Scientist: What surface of the target does this binder cover?

Colleague: The target is a bacterial protein with a ribosomal protein eL8/eL30/eS12/Gadd45 domain. The 79-residue minibinder covers a helix face bearing both acidic and hydrophobic side chains, along with neighboring strands and loops. All structures and shifts in binding here are computed, and none is confirmed by measurement.

Scientist: The target sequence is: MMGNQRISALRILGLAKRAGAVAAGTGSVRRAIQEGEALLILMAEDASSVQMNKIRNTNDDESIPRVTLGDRATLGSALGMAELSAVAVTRSSFADRLVEELLGSQGGCSTNALEA

The starting binder is: SEDAELPPEQSRELVEEQARRFERAGQSPERVAVVRSLLEKGLTLRNMEAAKAQFPDDENYSIRMDYFISRHRRELAAQ

Predicted complex (target, then binder):
């Protein structure tokens, strides 16, 4: 079911926050990118173009993957915070798990649908 | 730099780790072979971008390559 992968990813993100392995909020994400700590960027689906552009301009070589995960309310709630447009994951153990949860199987030809 | 490399042992370890993750994700043998070729070509940003570009319409592969690149950049920064 499509929702299970996103629920699991949000739980992993919550664990990562408690372990000190996330940068939460656009400013913190940009700093994590600039300091070379960001491994994976999670964007809210309803992030404004202004917020998205701030992150894109900081990640100007597009080397750090950006994946959509929930809306601002959902991201905030997963971290025990107010609404958030973006989160960066800064520890590989958590980023590895999140990539696996968000992308699933289906390498070659299948895309993004993130199904069960 | 685009030609910077990790120490050979670390490069081998990272390439093998990522190749196994690609395999377990169901990536085709062709794509896994491209990832493994980085051992011979050299694990550099230049070569990794070229590897990513070999399947430009495959979003899943592309995101996994971007993550691999982000791991490589992080390990370089820790040197």
């Amino acid at each position: 079911m499509m929702g299970n992968q996103r629920i699991s990813a949000l739980r992993i993100l919550g664990l990562a926050k408690r372990a000190g392995a996330v940068a939460a909020g656009t400013g913190s994400v940009r700093r994590a990118i600039q300091e070379g700590e960001a491994l994976l960027i999670l964007m809210a689906e309803d992030a404004s173009s202004v917020q998205m552009n701030k992150i894109r301009n900081t990640n100007d070589d597009e080397s750090i993957p950006r994946v959509t995960l929930g809306d601002r309310a959902t991201l905030g709630s997963a971290l025990g915070m107010a609404e958030l447009s973006a989160v960066a994951v800064t520890r590989s153990s958590f980023a590895d798990r999140l990539v696996e949860e968000l992308l699933g199987s289906q390498g070659g030809c299948s895309t993004n649908a993130l199904e069960a | 730099s685009e030609d910077a490399e990790l120490p050979p042992e670390q490069s081998r370890e990272l390439v093998e780790e990522q190749a196994r993750r690609f395999e377990r994700a169901g990536q085709s043998p062709e794509r896994v072979a491209v990832v493994r070729s980085l051992l011979e070509k050299g694990l550099t940003l230049r070569n990794m971008e070229a590897a990513k570009a070999q399947f430009p319409d495959d979003e899943n592969y592309s995101i996994r390559m971007d993550y691999f690149i982000s791991r490589h950049r992080r390990e370089l920064a820790a040197q």

Each change is made on the best design so far. Round one is p.Arg64Phe, in binder helix 4. What does the arginine touch, and how does the change fare?

Colleague: It rests against target Leu103 and hydrogen-bonds to the backbone of Gly104. Predicted binding is improved, so the change carries forward. Phenylalanine contacts target Val99 and Leu103, a hydrophobic patch that probably suits a nonpolar side chain better than a charged one.

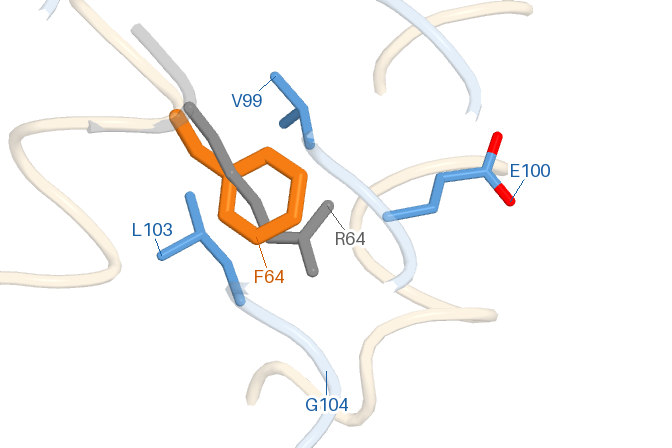
The p.Arg64Phe change, with the old side chain in gray, the new one in orange, and target Val99, Glu100, Leu103 and Gly104 in blue. These views use one predicted model apiece and draw its polar contacts as dashes; the text counts only contacts that most of the models share.

Scientist: What about p.Arg24Lys, in helix 1?

Colleague: Binder Arg24 forms a salt bridge with target Glu100. With lysine, predicted binding is reduced. It keeps the bridge and lies against Glu100, so the contacts offer no clear explanation.

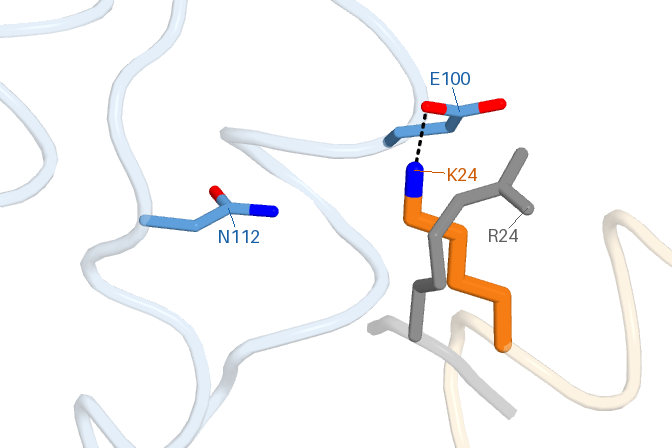
The p.Arg24Lys change beside target Glu100 and Asn112.

Scientist: And p.Tyr67Asp, in helix 4?

Colleague: The tyrosine contacts target Pro65, Ala95, Asp96 and Val99, and hydrogen-bonds to both the backbone and side chain of Asp96. Predicted binding is greatly reduced, and the variant cannot be placed reliably on the target. Losing the ring while bringing a negative charge near Asp96 is a likely cause.

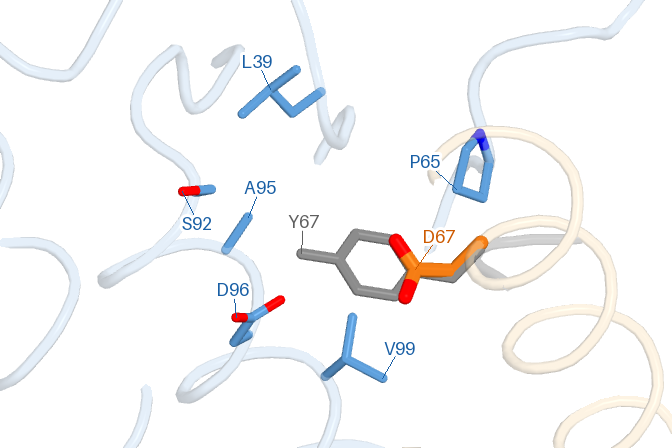
The p.Tyr67Asp variant laid onto the earlier design's pose, with target Pro65, Ala95, Asp96 and Val99.

Scientist: Round four is p.Ala25Tyr, in helix 1. What happens?

Colleague: The alanine only grazes target Glu100, Leu103 and Gly104. This change sharply reduces predicted binding. Tyrosine presses against Glu100 and Gly104, but its bulk may be hard to fit where the two proteins come so close.

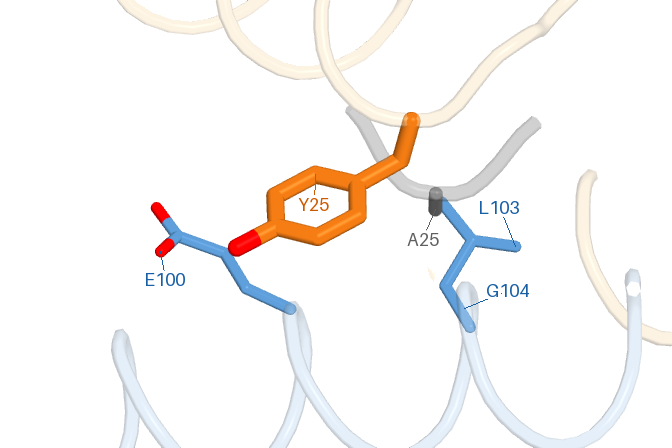
The p.Ala25Tyr change with target Glu100, Leu103 and Gly104.

Scientist: How does p.Arg21His fare, on the same helix?

Colleague: Binder Arg21 lies against target Asp96 and Glu100 and forms salt bridges with both. Predicted binding is reduced. Histidine touches Asp96, Val99 and Glu100 and hydrogen-bonds to Glu100, while the binder shifts and picks up contacts elsewhere. These apparently cannot replace two salt bridges, which the shorter, mostly neutral histidine does not make.

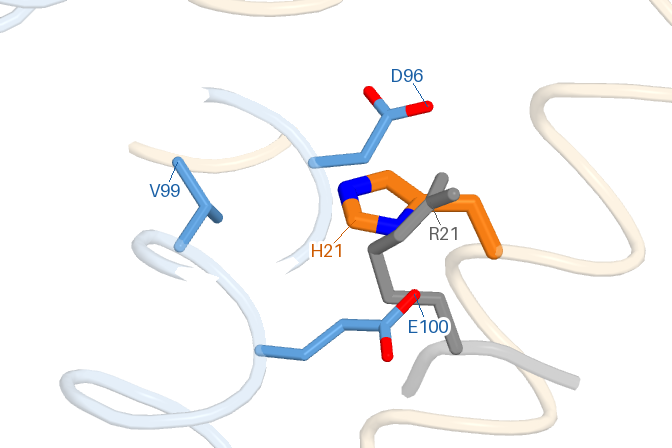
The p.Arg21His change with target Asp96, Val99 and Glu100.

Scientist: What does p.Arg74Ile do, in helix 4?

Colleague: This arginine leans on target Leu39. The swap leaves predicted binding reduced. Isoleucine still touches that leucine, and binder Arg71 gains a salt bridge to target Asp96, so the contacts do not account for the decline.

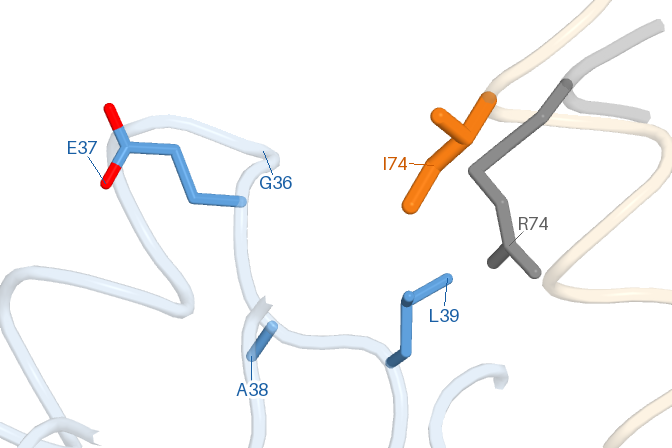
The p.Arg74Ile change near target Gly36, Glu37, Ala38 and Leu39.

Scientist: Round seven is p.Tyr67Phe. How does it compare?

Colleague: Tyrosine again starts with its ring contacts and its hydrogen bonds to target Asp96. Predicted binding is greatly reduced. Phenylalanine retains target Pro65 and Val99 but loses Ala95 and Asp96, including both hydrogen bonds. Since the two side chains differ only by a hydroxyl, that group seems to anchor the ring.

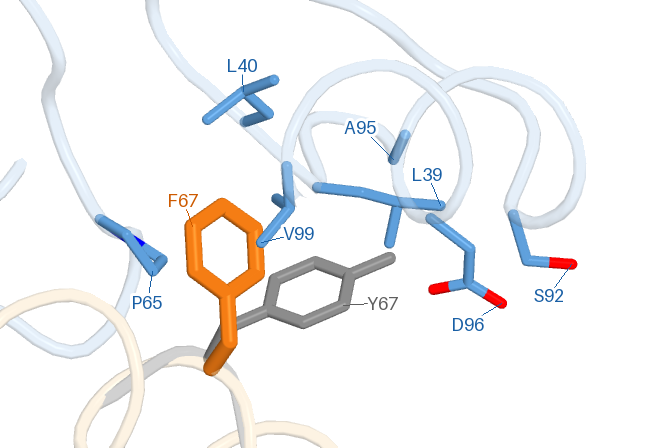
The p.Tyr67Phe change among target Pro65, Ala95, Asp96 and Val99.

Scientist: And p.Asp58Tyr, in a binder loop?

Colleague: The aspartate has no lasting contact with the target. Here predicted binding is much reduced. Tyrosine just brushes target Glu115, the binder shifts, and its Ile63 loses contact with target Leu103. The loop may help position helix 4, which would let it matter without touching the target.

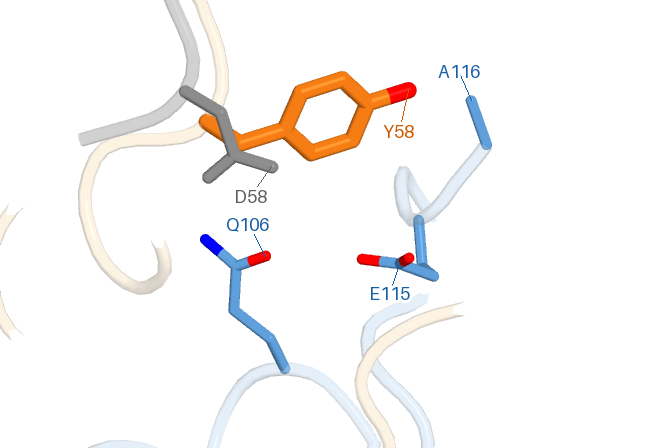
The p.Asp58Tyr change with target Gln106, Glu115 and Ala116.

Scientist: What comes of p.Asn60Tyr, in helix 4?

Colleague: The asparagine sits against target Leu103. Replacing it reduces predicted binding. Tyrosine reaches target Leu102, Leu103 and Gln106, so touching more residues is not enough, and the cause of the loss is unclear.

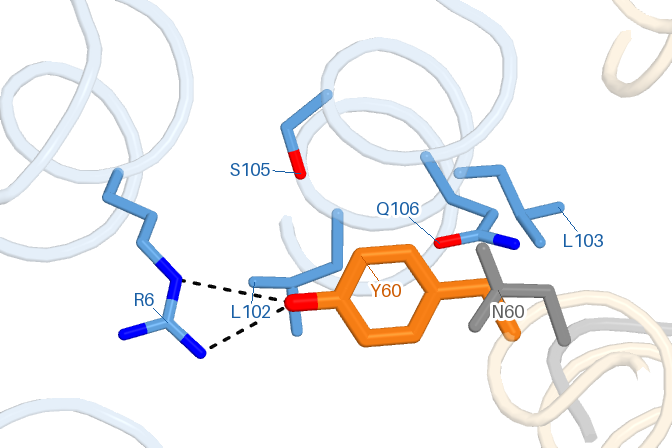
The p.Asn60Tyr change beside target Leu102, Leu103 and Gln106.

Scientist: Round ten is p.Asp66Ser, also in helix 4. What is the result?

Colleague: The aspartate makes only glancing contact with target Pro65. Predicted binding is reduced. Serine skims target Ser63 and Pro65, and binder Ser70 loses its hydrogen bond to the backbone of target Ser63. That loss might contribute, though binder Arg71 also gains a salt bridge to target Asp96.

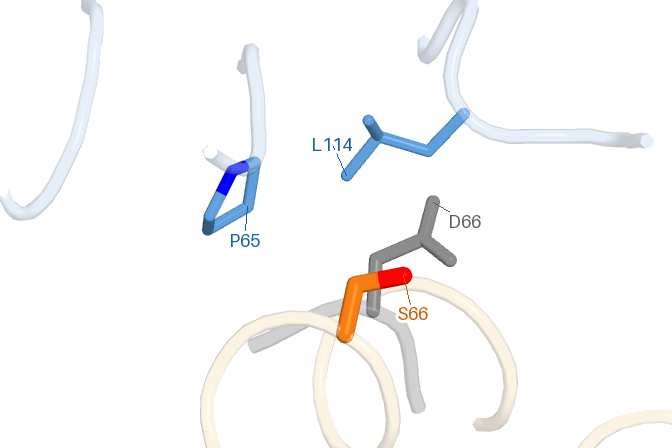
The p.Asp66Ser change with target Pro65 and Leu114.

Scientist: How about p.Ala25Gln?

Colleague: This is the alanine that lightly touches target Glu100, Leu103 and Gly104. With glutamine, predicted binding is greatly reduced, and no dependable bound arrangement emerges. A flexible polar side chain fares badly just as an aromatic one does, which points to size as the problem.

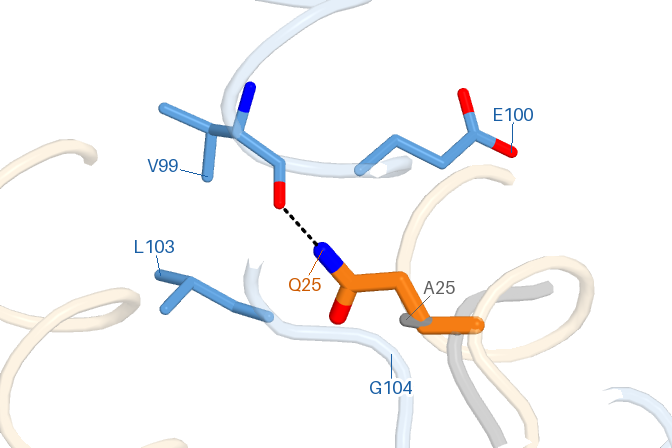
The p.Ala25Gln change with target Val99, Glu100, Leu103 and Gly104.

Scientist: And p.Tyr67Arg?

Colleague: The tyrosine spans target Pro65, Ala95 and Val99 while hydrogen-bonding to Asp96. Predicted binding is sharply reduced. Arginine forms a salt bridge with Asp96 and touches Val99, but the binder shifts, and its Ser70 and Arg74 lose contacts. Together with aspartate and phenylalanine, this suggests that the site needs both the ring and the hydroxyl.

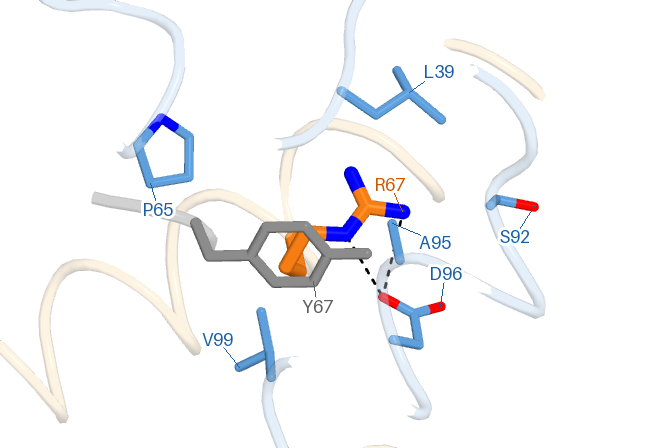
The p.Tyr67Arg change among target Pro65, Ala95, Asp96 and Val99.

Scientist: What does p.Ile63Leu do, in helix 4?

Colleague: The isoleucine contacts target Val67 and Leu103. Predicted binding is essentially unchanged. Leucine keeps only Leu103, so the Val67 contact seems dispensable. The best design so far still carries p.Arg64Phe alone.

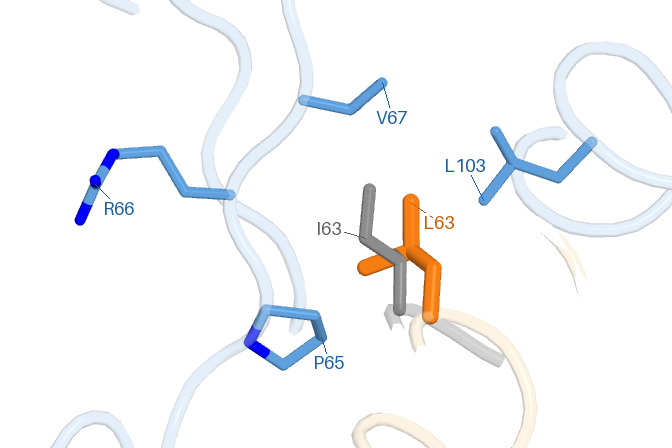
The p.Ile63Leu change with target Pro65, Val67 and Leu103.

Scientist: Round fourteen is p.Phe64Leu. How does that go?

Colleague: The phenylalanine lies on target Val99 and Leu103. Leucine improves predicted binding and is kept. It touches only Leu103, and binder Ser70 loses its hydrogen bond to target Ser63, so the contacts do not explain the gain. Leucine ranks above phenylalanine and phenylalanine above arginine, perhaps because a compact hydrophobic side chain fits most easily here.

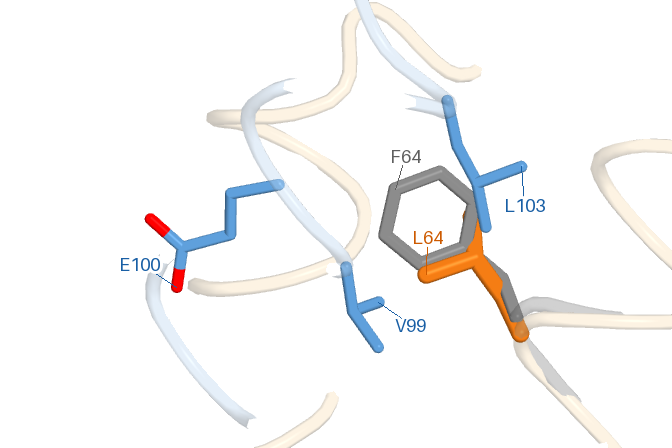
The p.Phe64Leu change beside target Val99, Glu100 and Leu103.

Scientist: What about p.Ser70His, further along helix 4?

Colleague: In the Leu64 design, the serine just grazes target Ser63 and Ile64. Predicted binding is greatly reduced. Histidine hydrogen-bonds to the backbone of target Ala38 and contacts target Leu39 and Ile64. Those contacts look favorable, but crowding or burial of the polar ring might outweigh them.

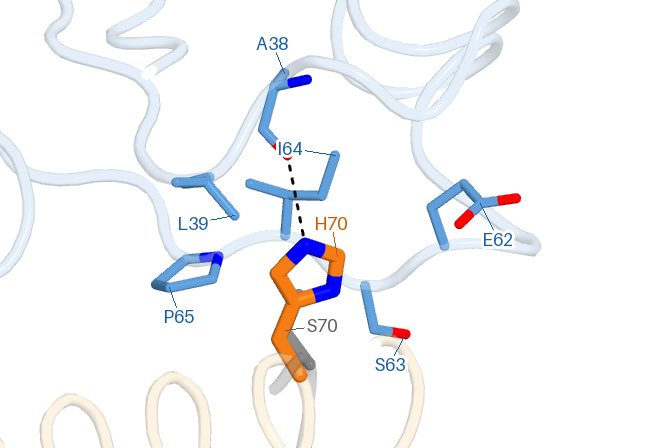
The p.Ser70His change with target Ala38, Leu39, Ser63 and Ile64.

Scientist: And p.Arg74His?

Colleague: The arginine still rests on target Leu39. Predicted binding is improved, so His74 joins Leu64 in the best design so far. Histidine keeps the contact with target Leu39, which binder Tyr67 now also touches and whose backbone gains a hydrogen bond with binder Ser70. The backbones of binder Arg24 and target Ser105 form another. Histidine may help the whole binder settle in a way that arginine and isoleucine do not, although isoleucine appears only in the Phe64 design.

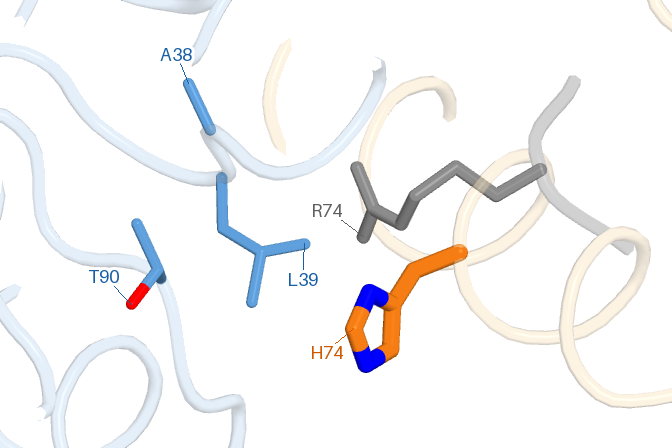
The p.Arg74His change near target Ala38, Leu39 and Thr90.

Scientist: Round seventeen is p.Leu39Ala, at the binder's own Leu39 in helix 2. What follows?

Colleague: That leucine makes no persistent contact with the target. Predicted binding is reduced. Alanine makes none either, so the effect is probably indirect, perhaps through looser packing within the binder.

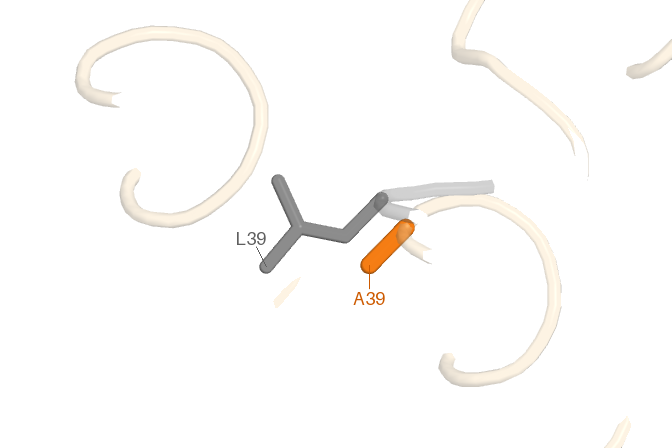
The binder's p.Leu39Ala change, with no target residue close enough to draw.

Scientist: How does p.Ala25Tyr fare with Leu64 and His74 in place?

Colleague: The alanine now brushes target Leu103, Gly104 and Ser105. Predicted binding is again greatly reduced, and this time the binder's placement is uncertain. The apparent lack of room persists in this background.

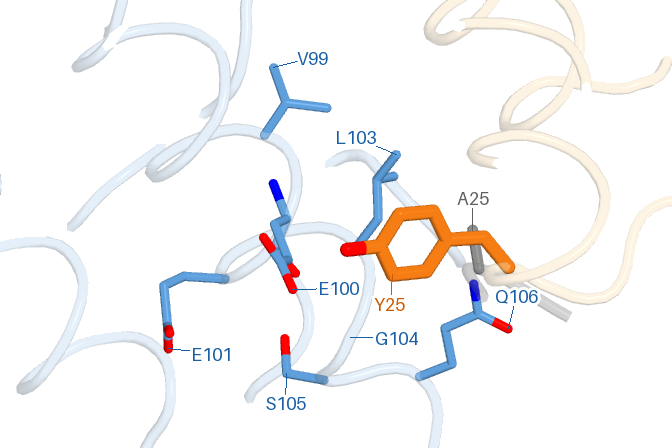
The p.Ala25Tyr change with target Glu100, Leu103, Gly104 and Ser105.

Scientist: Which design ranks best overall?

Colleague: The one carrying p.Arg64Leu/p.Arg74His. Its predicted binding is greatly improved over the start, and its interface is modelled with confidence.

Its sequence is: SEDAELPPEQSRELVEEQARRFERAGQSPERVAVVRSLLEKGLTLRNMEAAKAQFPDDENYSILMDYFISRHRHELAAQ

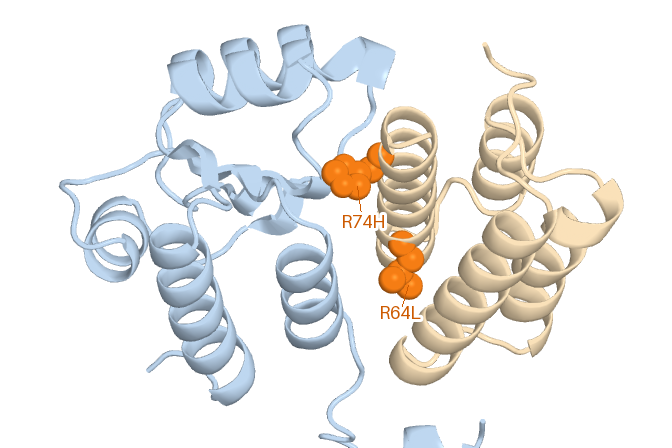
The whole final complex, with the target in pale blue, the binder in pale orange, and the side chains of p.Arg64Leu/p.Arg74His as orange spheres.

Scientist: So what does this target want from a binder?

Colleague: The predictions favor an interface built around binder Tyr67, with its ring against target Pro65 and Val99 and its hydrogen bonds to target Asp96. Nearby, target Leu103 is best met by medium-sized hydrophobic side chains: isoleucine or leucine at binder position 63, and leucine at 64. Against target Leu39, they favor a small serine at binder position 70 and histidine at 74. In helix 1, arginine is preferred at both 21 and 24, the first pairing with target Asp96 and Glu100 and the second with Glu100.

They argue against enlarging binder Ala25 or Ser70, and against replacing Tyr67 with something that offers only its ring or only a polar group. They also favor keeping binder Asn60 and Asp66, as well as binder Leu39 and Asp58, which seem to matter without steadily touching the target. Several bulkier side chains add contacts yet reduce predicted binding, so fit appears to count for more than reach.